# Reading a minibinder interface on a plasmid stabilization protein

The target was a plasmid stabilization protein from Chitinophagaceae, possibly a single domain of it, and the binder was an 82-residue minibinder.

Target sequence: MGFQVLIKQEAHEDALAAYNYYEEKQAGLGERFLESLLNRYRQLSENPMANGFIAEDPLGVLRDVRLKRYPYVVVYEIIDQEVIVYAVHNTYRNPQNKLRKV

Starting binder: MKRYLVKAGDKVFLIMAEKLPEDRVAASFKEIKEEDADKYGPEDMEGYRVEAKSAEEGIYMLLELLAPKDAKPEIVSIEQLN

Structure prediction before any mutation:
């Protein structure tokens, strides 16, 4: 009995882009990135309330959590017993993309 | 809910596809040994699902991350649950 994590299509596309980026740098590095991402998804399924809100979110509902050793954050919202993941955002890129909800 | 057994390279996945509002689908997965396919149900899937426009799209999205690069997915069986 935990939270169901749902990955929106755009968040999946973010993750795939990051995976391919790391695999192009070194074979196997994309898989290490994915392992880190999946560990965060598991943490979210167990305790999504452990992470704080994004201060710039005008609706006050988006939270984020950073991956270990990677400059990416998982952007999500808690609705009932679901965690909705909207983005896997590269922290070196435009921070306004973190606030995108589709 | 539909239950898919999918092979991709040397990996085997059990994939569950559930209908969502607005004709969307939520797809979940579990990497398994082929001989264990009958041992698992929806509550055994990994703790996240991807949102897609169809079950086939959801399977492809999951395998893009989980399967070996260049592996061609093969849907071995499809079963309507419940």
């Amino acid at each position: 009995m935990g939270f169901q994590v749902l990955i929106k299509q755009e968040a999946h596309e973010d993750a795939l882009a990051a995976y391919n980026y790391y695999e192009e740098k070194q074979a196997g590095l994309g898989e290490r990135f994915l392992e880190s991402l999946l560990n965060r998804y598991r943490q979210l399924s167990e305790n999504p309330m452990a992470n704080g809100f994004i201060a710039e979110d005008p609706l006050g509902v988006l939270r984020d959590v950073r991956l270990k050793r990677y400059p990416y954050v998982v952007v999500y919202e808690i609705i009932d017993q679901e965690v909705i993941v909207y983005a896997v955002h590269n922290t070196y890129r435009n921070p306004q993309n973190k606030l995108r909800k589709v | 809910m539909k239950r898919y057994l999918v092979k991709a390279g040397d990996k085997v996945f059990l994939i569950m596809a559930e209908k969502l509002p607005e004709d969307r689908v939520a797809a979940s997965f579990k990497e398994i040994k082929e001989e264990d396919a009958d041992k698992y149900g929806p509550e055994d899937m990994e703790g996240y699902r991807v949102e897609a426009k169809s079950a086939e799209e959801g399977i492809y999205m999951l395998l893009e991350l989980l399967a070996p690069k260049d592996a061609k997915p093969e849907i071995v069986s499809i079963e309507q649950l419940n």

The target's site combined a strand running from Q4 to I7, the adjoining K8 and E82, and a helical surface including H12, L16, Y19, E31, L34, L38, Y41 and R42. The binder's fourth strand paired with the target strand, while its first helix lay against the helical surface.

Structures and outcomes were computed, not measured: binding changes express how a structure prediction model rated each variant's interface. Every round mutated the running best binder and was compared with it.

## Round 1

E51→R/K53→G/L65→N was predicted to bind far worse, and the binder could not be placed reliably. Binder E51 had formed a salt bridge with target K8, L65 had rested against target H12, L16, Y19 and L34, and loop residue K53 had only grazed target Q9. Charge reversal beside a lysine and a polar amide in a greasy patch were both plausible, unseparated causes.

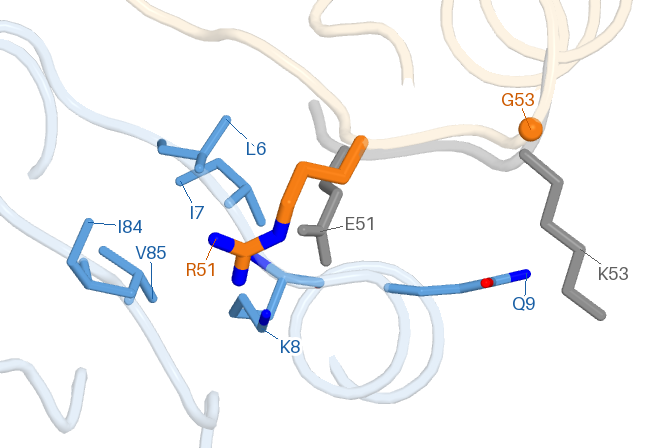
E51→R/K53→G overlaid on the earlier pose near target L6, I7, K8 and Q9, with old side chains gray, new ones orange and target residues blue. Only one of the repeated predictions is pictured each time, with dashes for its possible hydrogen bonds; the text counts only contacts that most of the models share.

## Round 2

M61→A left predicted binding about the same and was not kept. This helix position lost its side-chain contact with target Q9 and H12 but retained a backbone hydrogen bond to H12. Binder V50 now touched H12, perhaps compensating for the missing methionine.

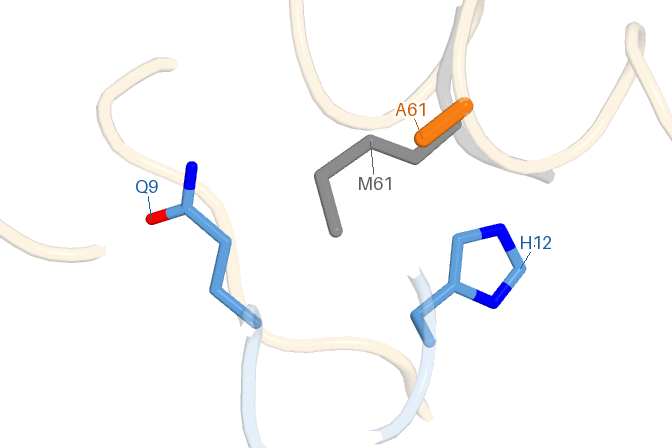
M61→A beside target Q9 and H12.

## Round 3

The calculation strongly disfavored R24→L/R49→K/E51→K. Both lysines preserved the strand's backbone pairing, but the salt bridges from binder 49 to target E82 and from binder 51 to target K8 vanished. Position 24, in the third strand, lost only a marginal contact with target Q9. A positive charge beside K8 was again a suspect.

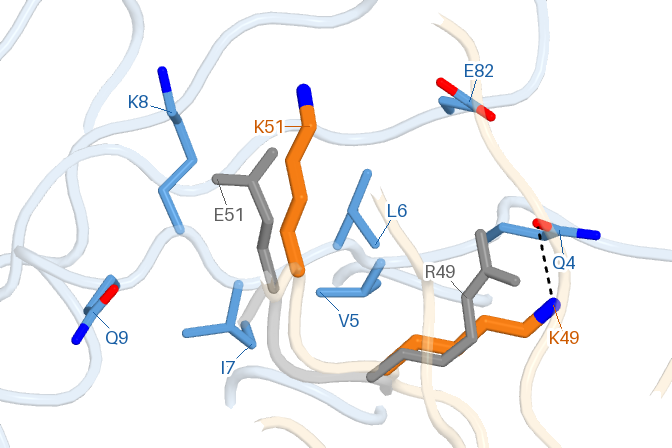
R49→K/E51→K among target Q4 to Q9 and E82.

## Round 4

R49→Q/K53→R/M61→R was predicted to bind worse. Binder Q49 still hydrogen-bonded to target Q4 and the strand backbone but, being neutral, could not bridge to target E82. Binder R61 lay against target Q9 and H12 without the earlier backbone hydrogen bond, and R53 made no lasting contact. No single mutation could be blamed.

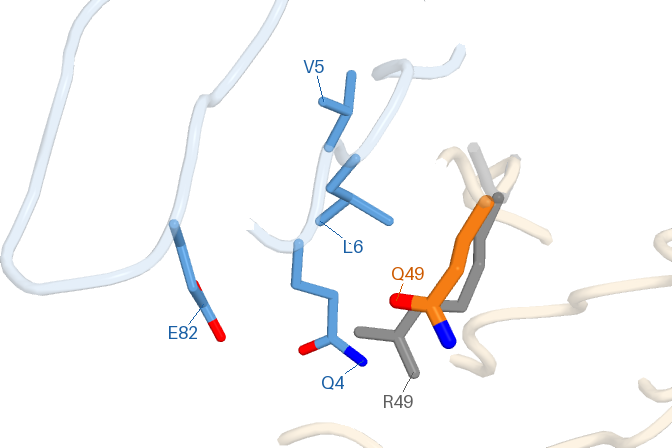
R49→Q with target Q4, V5, L6 and E82.

## Round 5

R49→V was predicted to bind better and became the running best. Valine gave up arginine's hydrogen bond to target Q4 and salt bridge with target E82. Instead it nestled against target Q4 and L6, keeping the backbone bonds to V5 and I7. Valine suits β-strands, and its nonpolar contact apparently outweighed the lost polar ones.

Nearby, binder E51 traded its backbone bond with target I7 for a hydrogen bond to the backbone of target Q9, and binder L65 reached target L38.

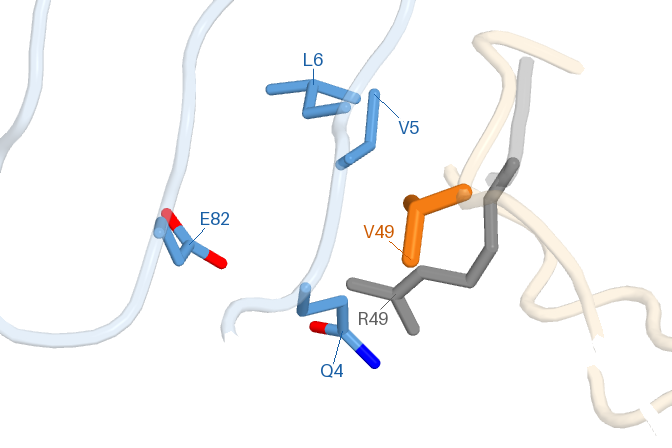
R49→V with target Q4, V5, L6 and E82.

## Round 6

V50→F made no appreciable difference to predicted binding, so valine stayed. Binder V50 had only brushed target L6 and I7, whereas phenylalanine made firmer contact with I7. This strand position seemed to have room for a ring without profiting from it.

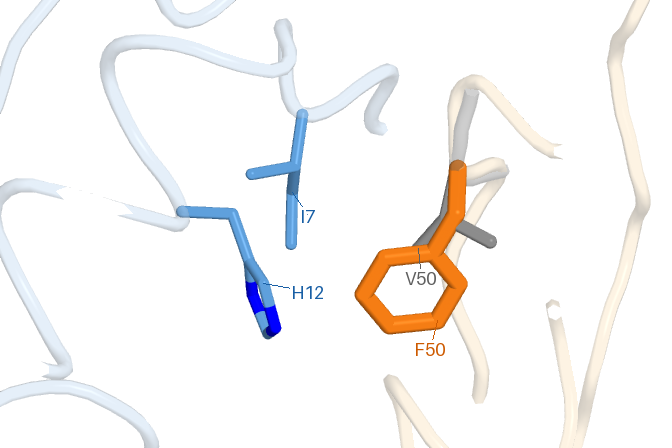
V50→F near target I7 and H12.

## Round 7

E46→P/Y48→F/L65→K was heavily disfavored by the calculation, which found no dependable binding arrangement. Binder E46 had been at the fringe of target R42, Y48 had sat among target V5, I7, L38 and Y41, and L65 had touched target H12 and L38. Proline may have distorted the strand, or lysine may have brought charge into a nonpolar patch. The effect of losing the tyrosine hydroxyl remained unknown.

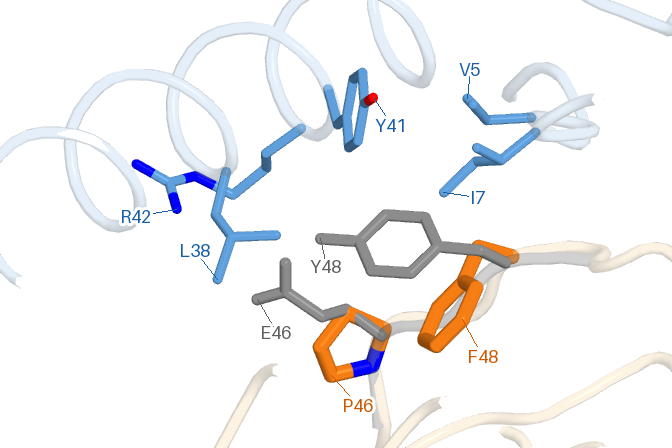
E46→P/Y48→F overlaid on the earlier pose near target V5, I7, L38, Y41 and R42.

## Round 8

E51→D alone was predicted to bind much worse, leaving the binder's position uncertain. The glutamate had lain along target K8, paired with its charge and hydrogen-bonded to the backbone of target Q9. Negative charge was evidently not enough. Aspartate is one carbon shorter and less comfortable in strands, and either difference might have mattered.

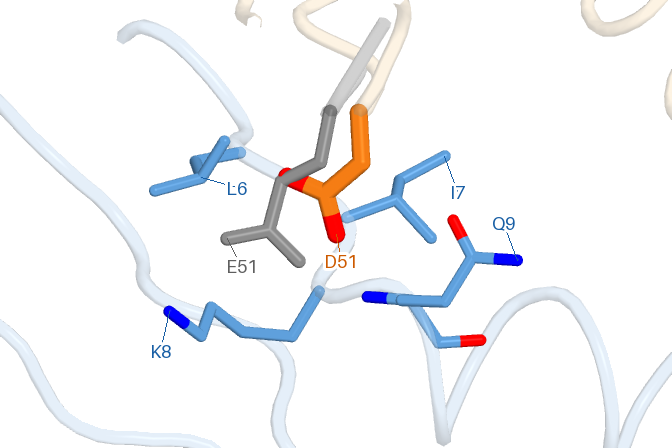
E51→D overlaid on the earlier pose near target L6, I7, K8 and Q9.

## Round 9

For E46→L/E64→Y/K69→L, predicted binding fell sharply and no trustworthy complex emerged. Binder helix residue E64 had hydrogen-bonded to target H12 and touched L16, while loop residue K69 had formed a salt bridge with target E31. Removing these charges, along with E46 near target R42, may have cost polar pairings that hydrophobic bulk could not replace.

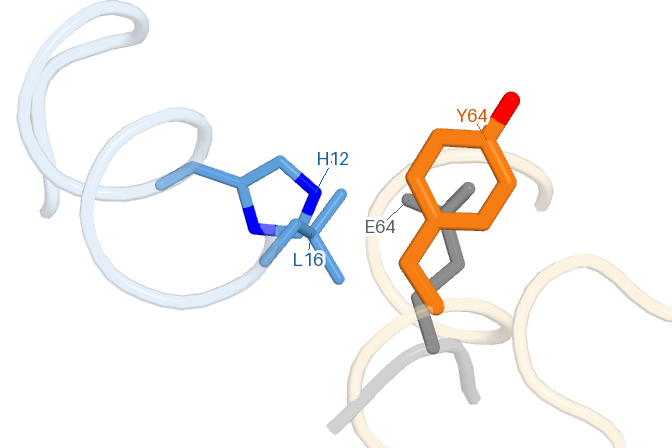
E64→Y beside target H12 and L16.

## Round 10

The calculation strongly disfavored M61→G and could not settle on a placement. Binder M61 had leaned on target H12. Since alanine had been tolerated here in the starting design, the lost contact seemed an incomplete explanation. More likely, flexible glycine destabilized the binder's helix.

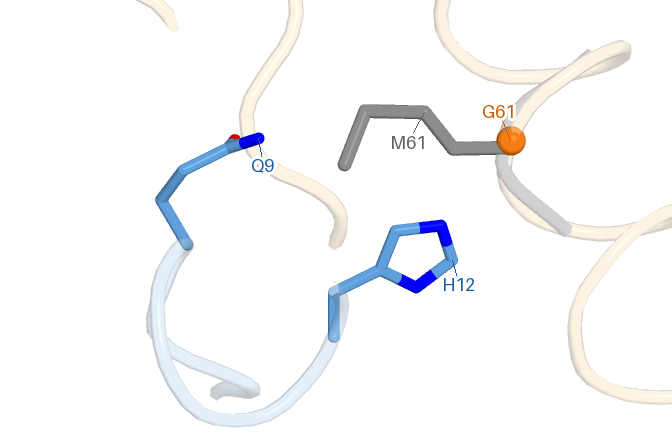
M61→G overlaid on the earlier pose near target Q9 and H12.

## Round 11

E46→W/M61→F/L65→E was predicted to bind far worse, with no credible docked structure. Rings replaced binder residues near target R42 and H12 and may have crowded them. Glutamate put a charge where binder L65 had met target H12 and L38. Like the earlier polar replacements of L65, it came with other mutations, so its role was only suspected.

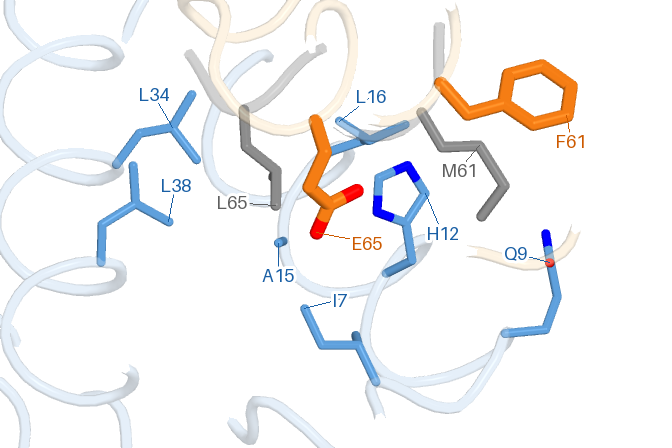
M61→F/L65→E overlaid on the earlier pose near target H12, L16, L34 and L38.

## Round 12

E64→Y/P68→V/K69→Y was disfavored by a wide margin in the calculation. Binder Y64 touched target H12 and L16 but lacked glutamate's hydrogen bond. In the following loop, V68 lost proline's contacts with target Y19 and L34, and Y69 lost the salt bridge with target E31. New contacts, including a backbone hydrogen bond from binder A71 to target Y19, apparently did not compensate.

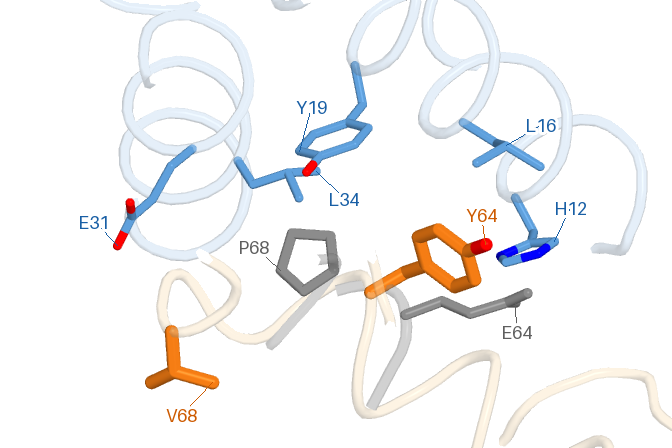
E64→Y/P68→V with target H12, L16, Y19, E31 and L34.

## Round 13

V49→T was predicted to bind much worse. Threonine has nearly valine's shape, with a hydroxyl replacing a methyl, yet it lost the contacts with target Q4 and L6 and the backbone bond to target V5. The binder shifted, and its P68 left target Y19 and L34. This suggested that valine's advantage depended on its nonpolar surface as well as its branching.

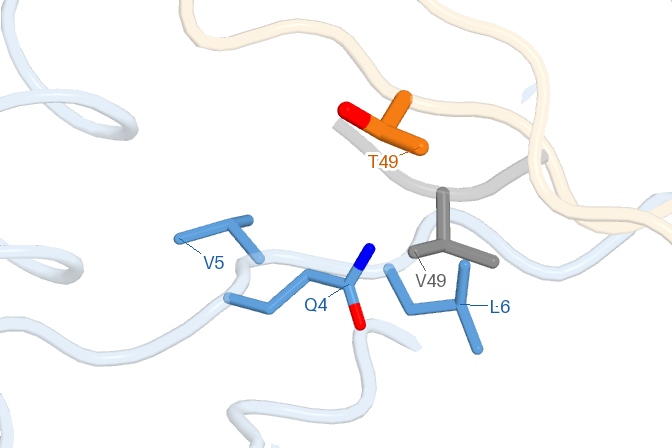
V49→T beside target Q4, V5 and L6.

## Round 14

The calculation favored I15→F/A26→S/K33→R, which became the running best. None of these binder positions had held a lasting target contact. Afterward, second-strand F15 and loop residue R33 still had none, and third-strand S26 merely skimmed target Q4. Binder V50 did gain contact with target I7. A subtle adjustment of the binder's fold was possible, but the contacts did not clearly explain the gain.

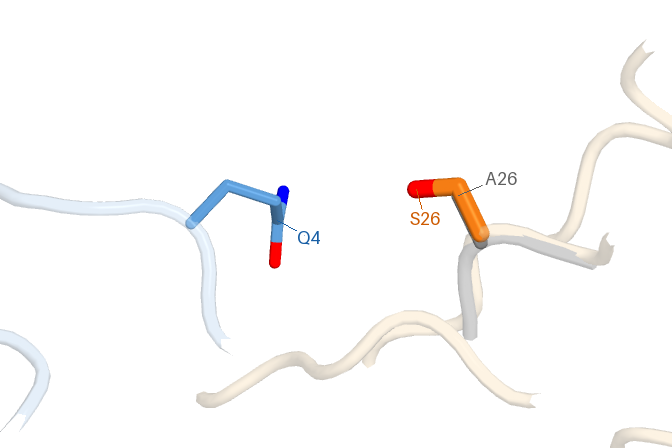
A26→S near target Q4.

## Round 15

With R24→F, predicted binding was essentially unchanged, and the mutation was dropped. Binder R24 had hovered near target L6 and E82, while phenylalanine settled against L6. As at position 50, an added aromatic contact brought no clear benefit.

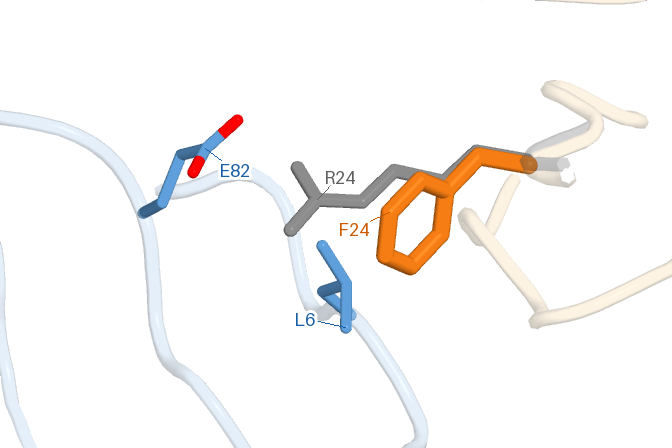
R24→F with target L6 and E82.

## Round 16

Y48→N/V50→A/E51→A was predicted to bind far worse. Binder N48 hydrogen-bonded to the backbone of target V5 but abandoned tyrosine's contacts with target V5, I7, L38 and Y41. Binder A51 lost its hold on target K8 and Q9. The backbone bond to V5 moved from binder V49 to A50, suggesting that the strand pairing had slipped once these larger side chains were gone.

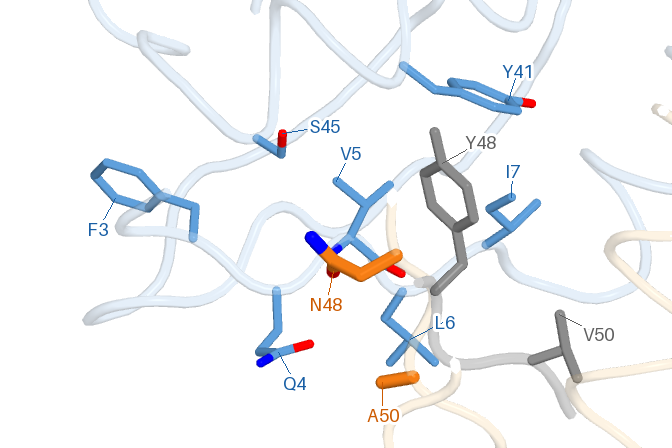
Y48→N/V50→A near target Q4, V5, L6, I7 and Y41.

## Round 17

The calculation strongly disfavored Y48→M/E51→D/P68→F. Binder M48 reached target I7 and Y41 but no longer V5 or L38, and F68 exchanged proline's contacts with target Y19 and L34 for glancing ones with Y19 and E31. Poorer nonpolar fit was a plausible cause. Binder D51 kept glutamate's contacts with target K8 and Q9, so its poor showing in round 8 was probably not simply a failure to reach them.

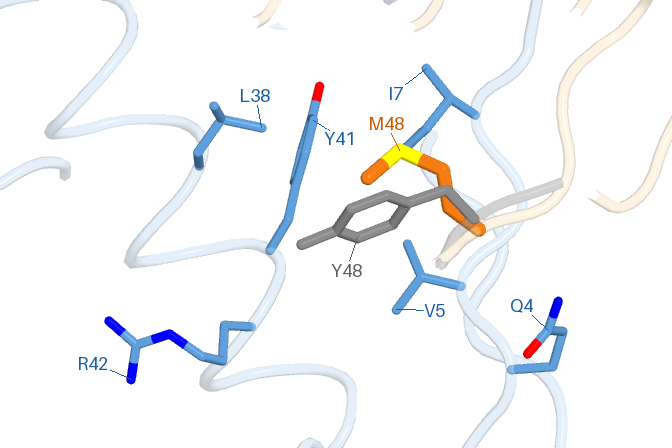
Y48→M among target V5, I7, L38 and Y41.

## Round 18

R33→K left predicted binding about level, and the running best kept arginine. Neither residue engaged the target consistently from this binder loop. Because this reversed one mutation from round 14, that gain probably came from I15→F, A26→S or both.

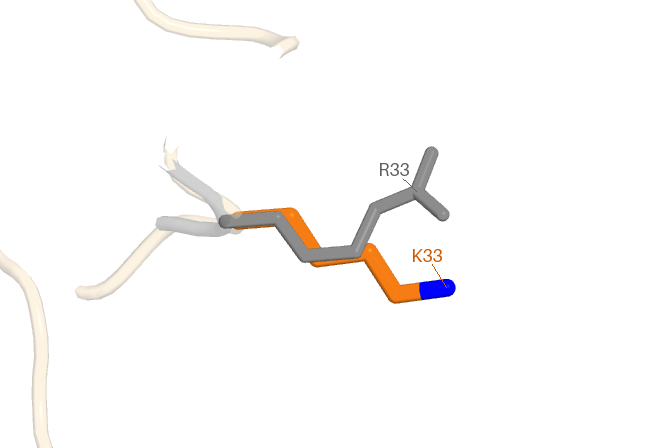
R33→K, with no target residue close enough to be drawn.

## What the target wants

The best design overall came from round 14 and carried I15→F/A26→S/K33→R/R49→V. It was predicted to bind far better than the starting binder, with a confidently modelled interface.

Final binder: MKRYLVKAGDKVFLFMAEKLPEDRVSASFKEIREEDADKYGPEDMEGYVVEAKSAEEGIYMLLELLAPKDAKPEIVSIEQLN

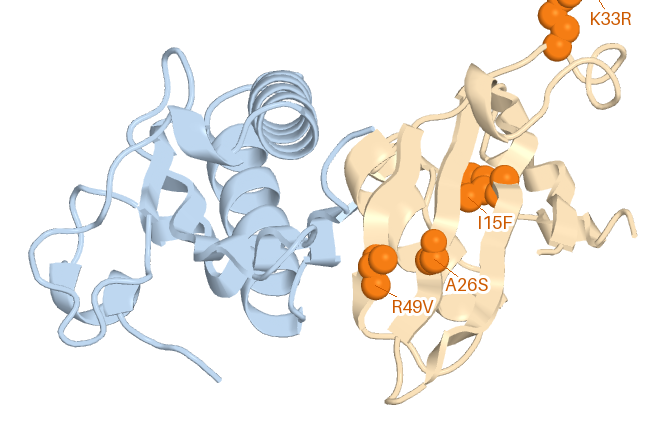
The final complex, with the target pale blue, the binder pale orange and side chains that differ from the start as orange spheres.

The predictions favored a binder strand paired with target V5 and I7. Single mutations gave the clearest evidence: binder 49 did best with nonpolar valine against target Q4 and L6, and binder 51 with glutamate beside target K8. Binder 61, facing target H12, accepted methionine or alanine.

Combined mutations gave weaker support for keeping binder Y48 among target V5, I7, L38 and Y41, leucine at binder 65 against target H12 and L38, and proline at binder 68 against target Y19 and L34. The same caution applied to the polar partners: binder E46 with target R42, binder E64 with target H12, and binder K69 with target E31. Binder F15 and S26 were worth retaining together, though their role was unexplained.

The calculation argued against threonine at binder 49, aspartate at 51 and glycine at 61, and more tentatively against positive charge at 51, polar residues at 65 and smaller side chains at 48. Phenylalanine at binder 24 or 50 added contact without improving predicted binding.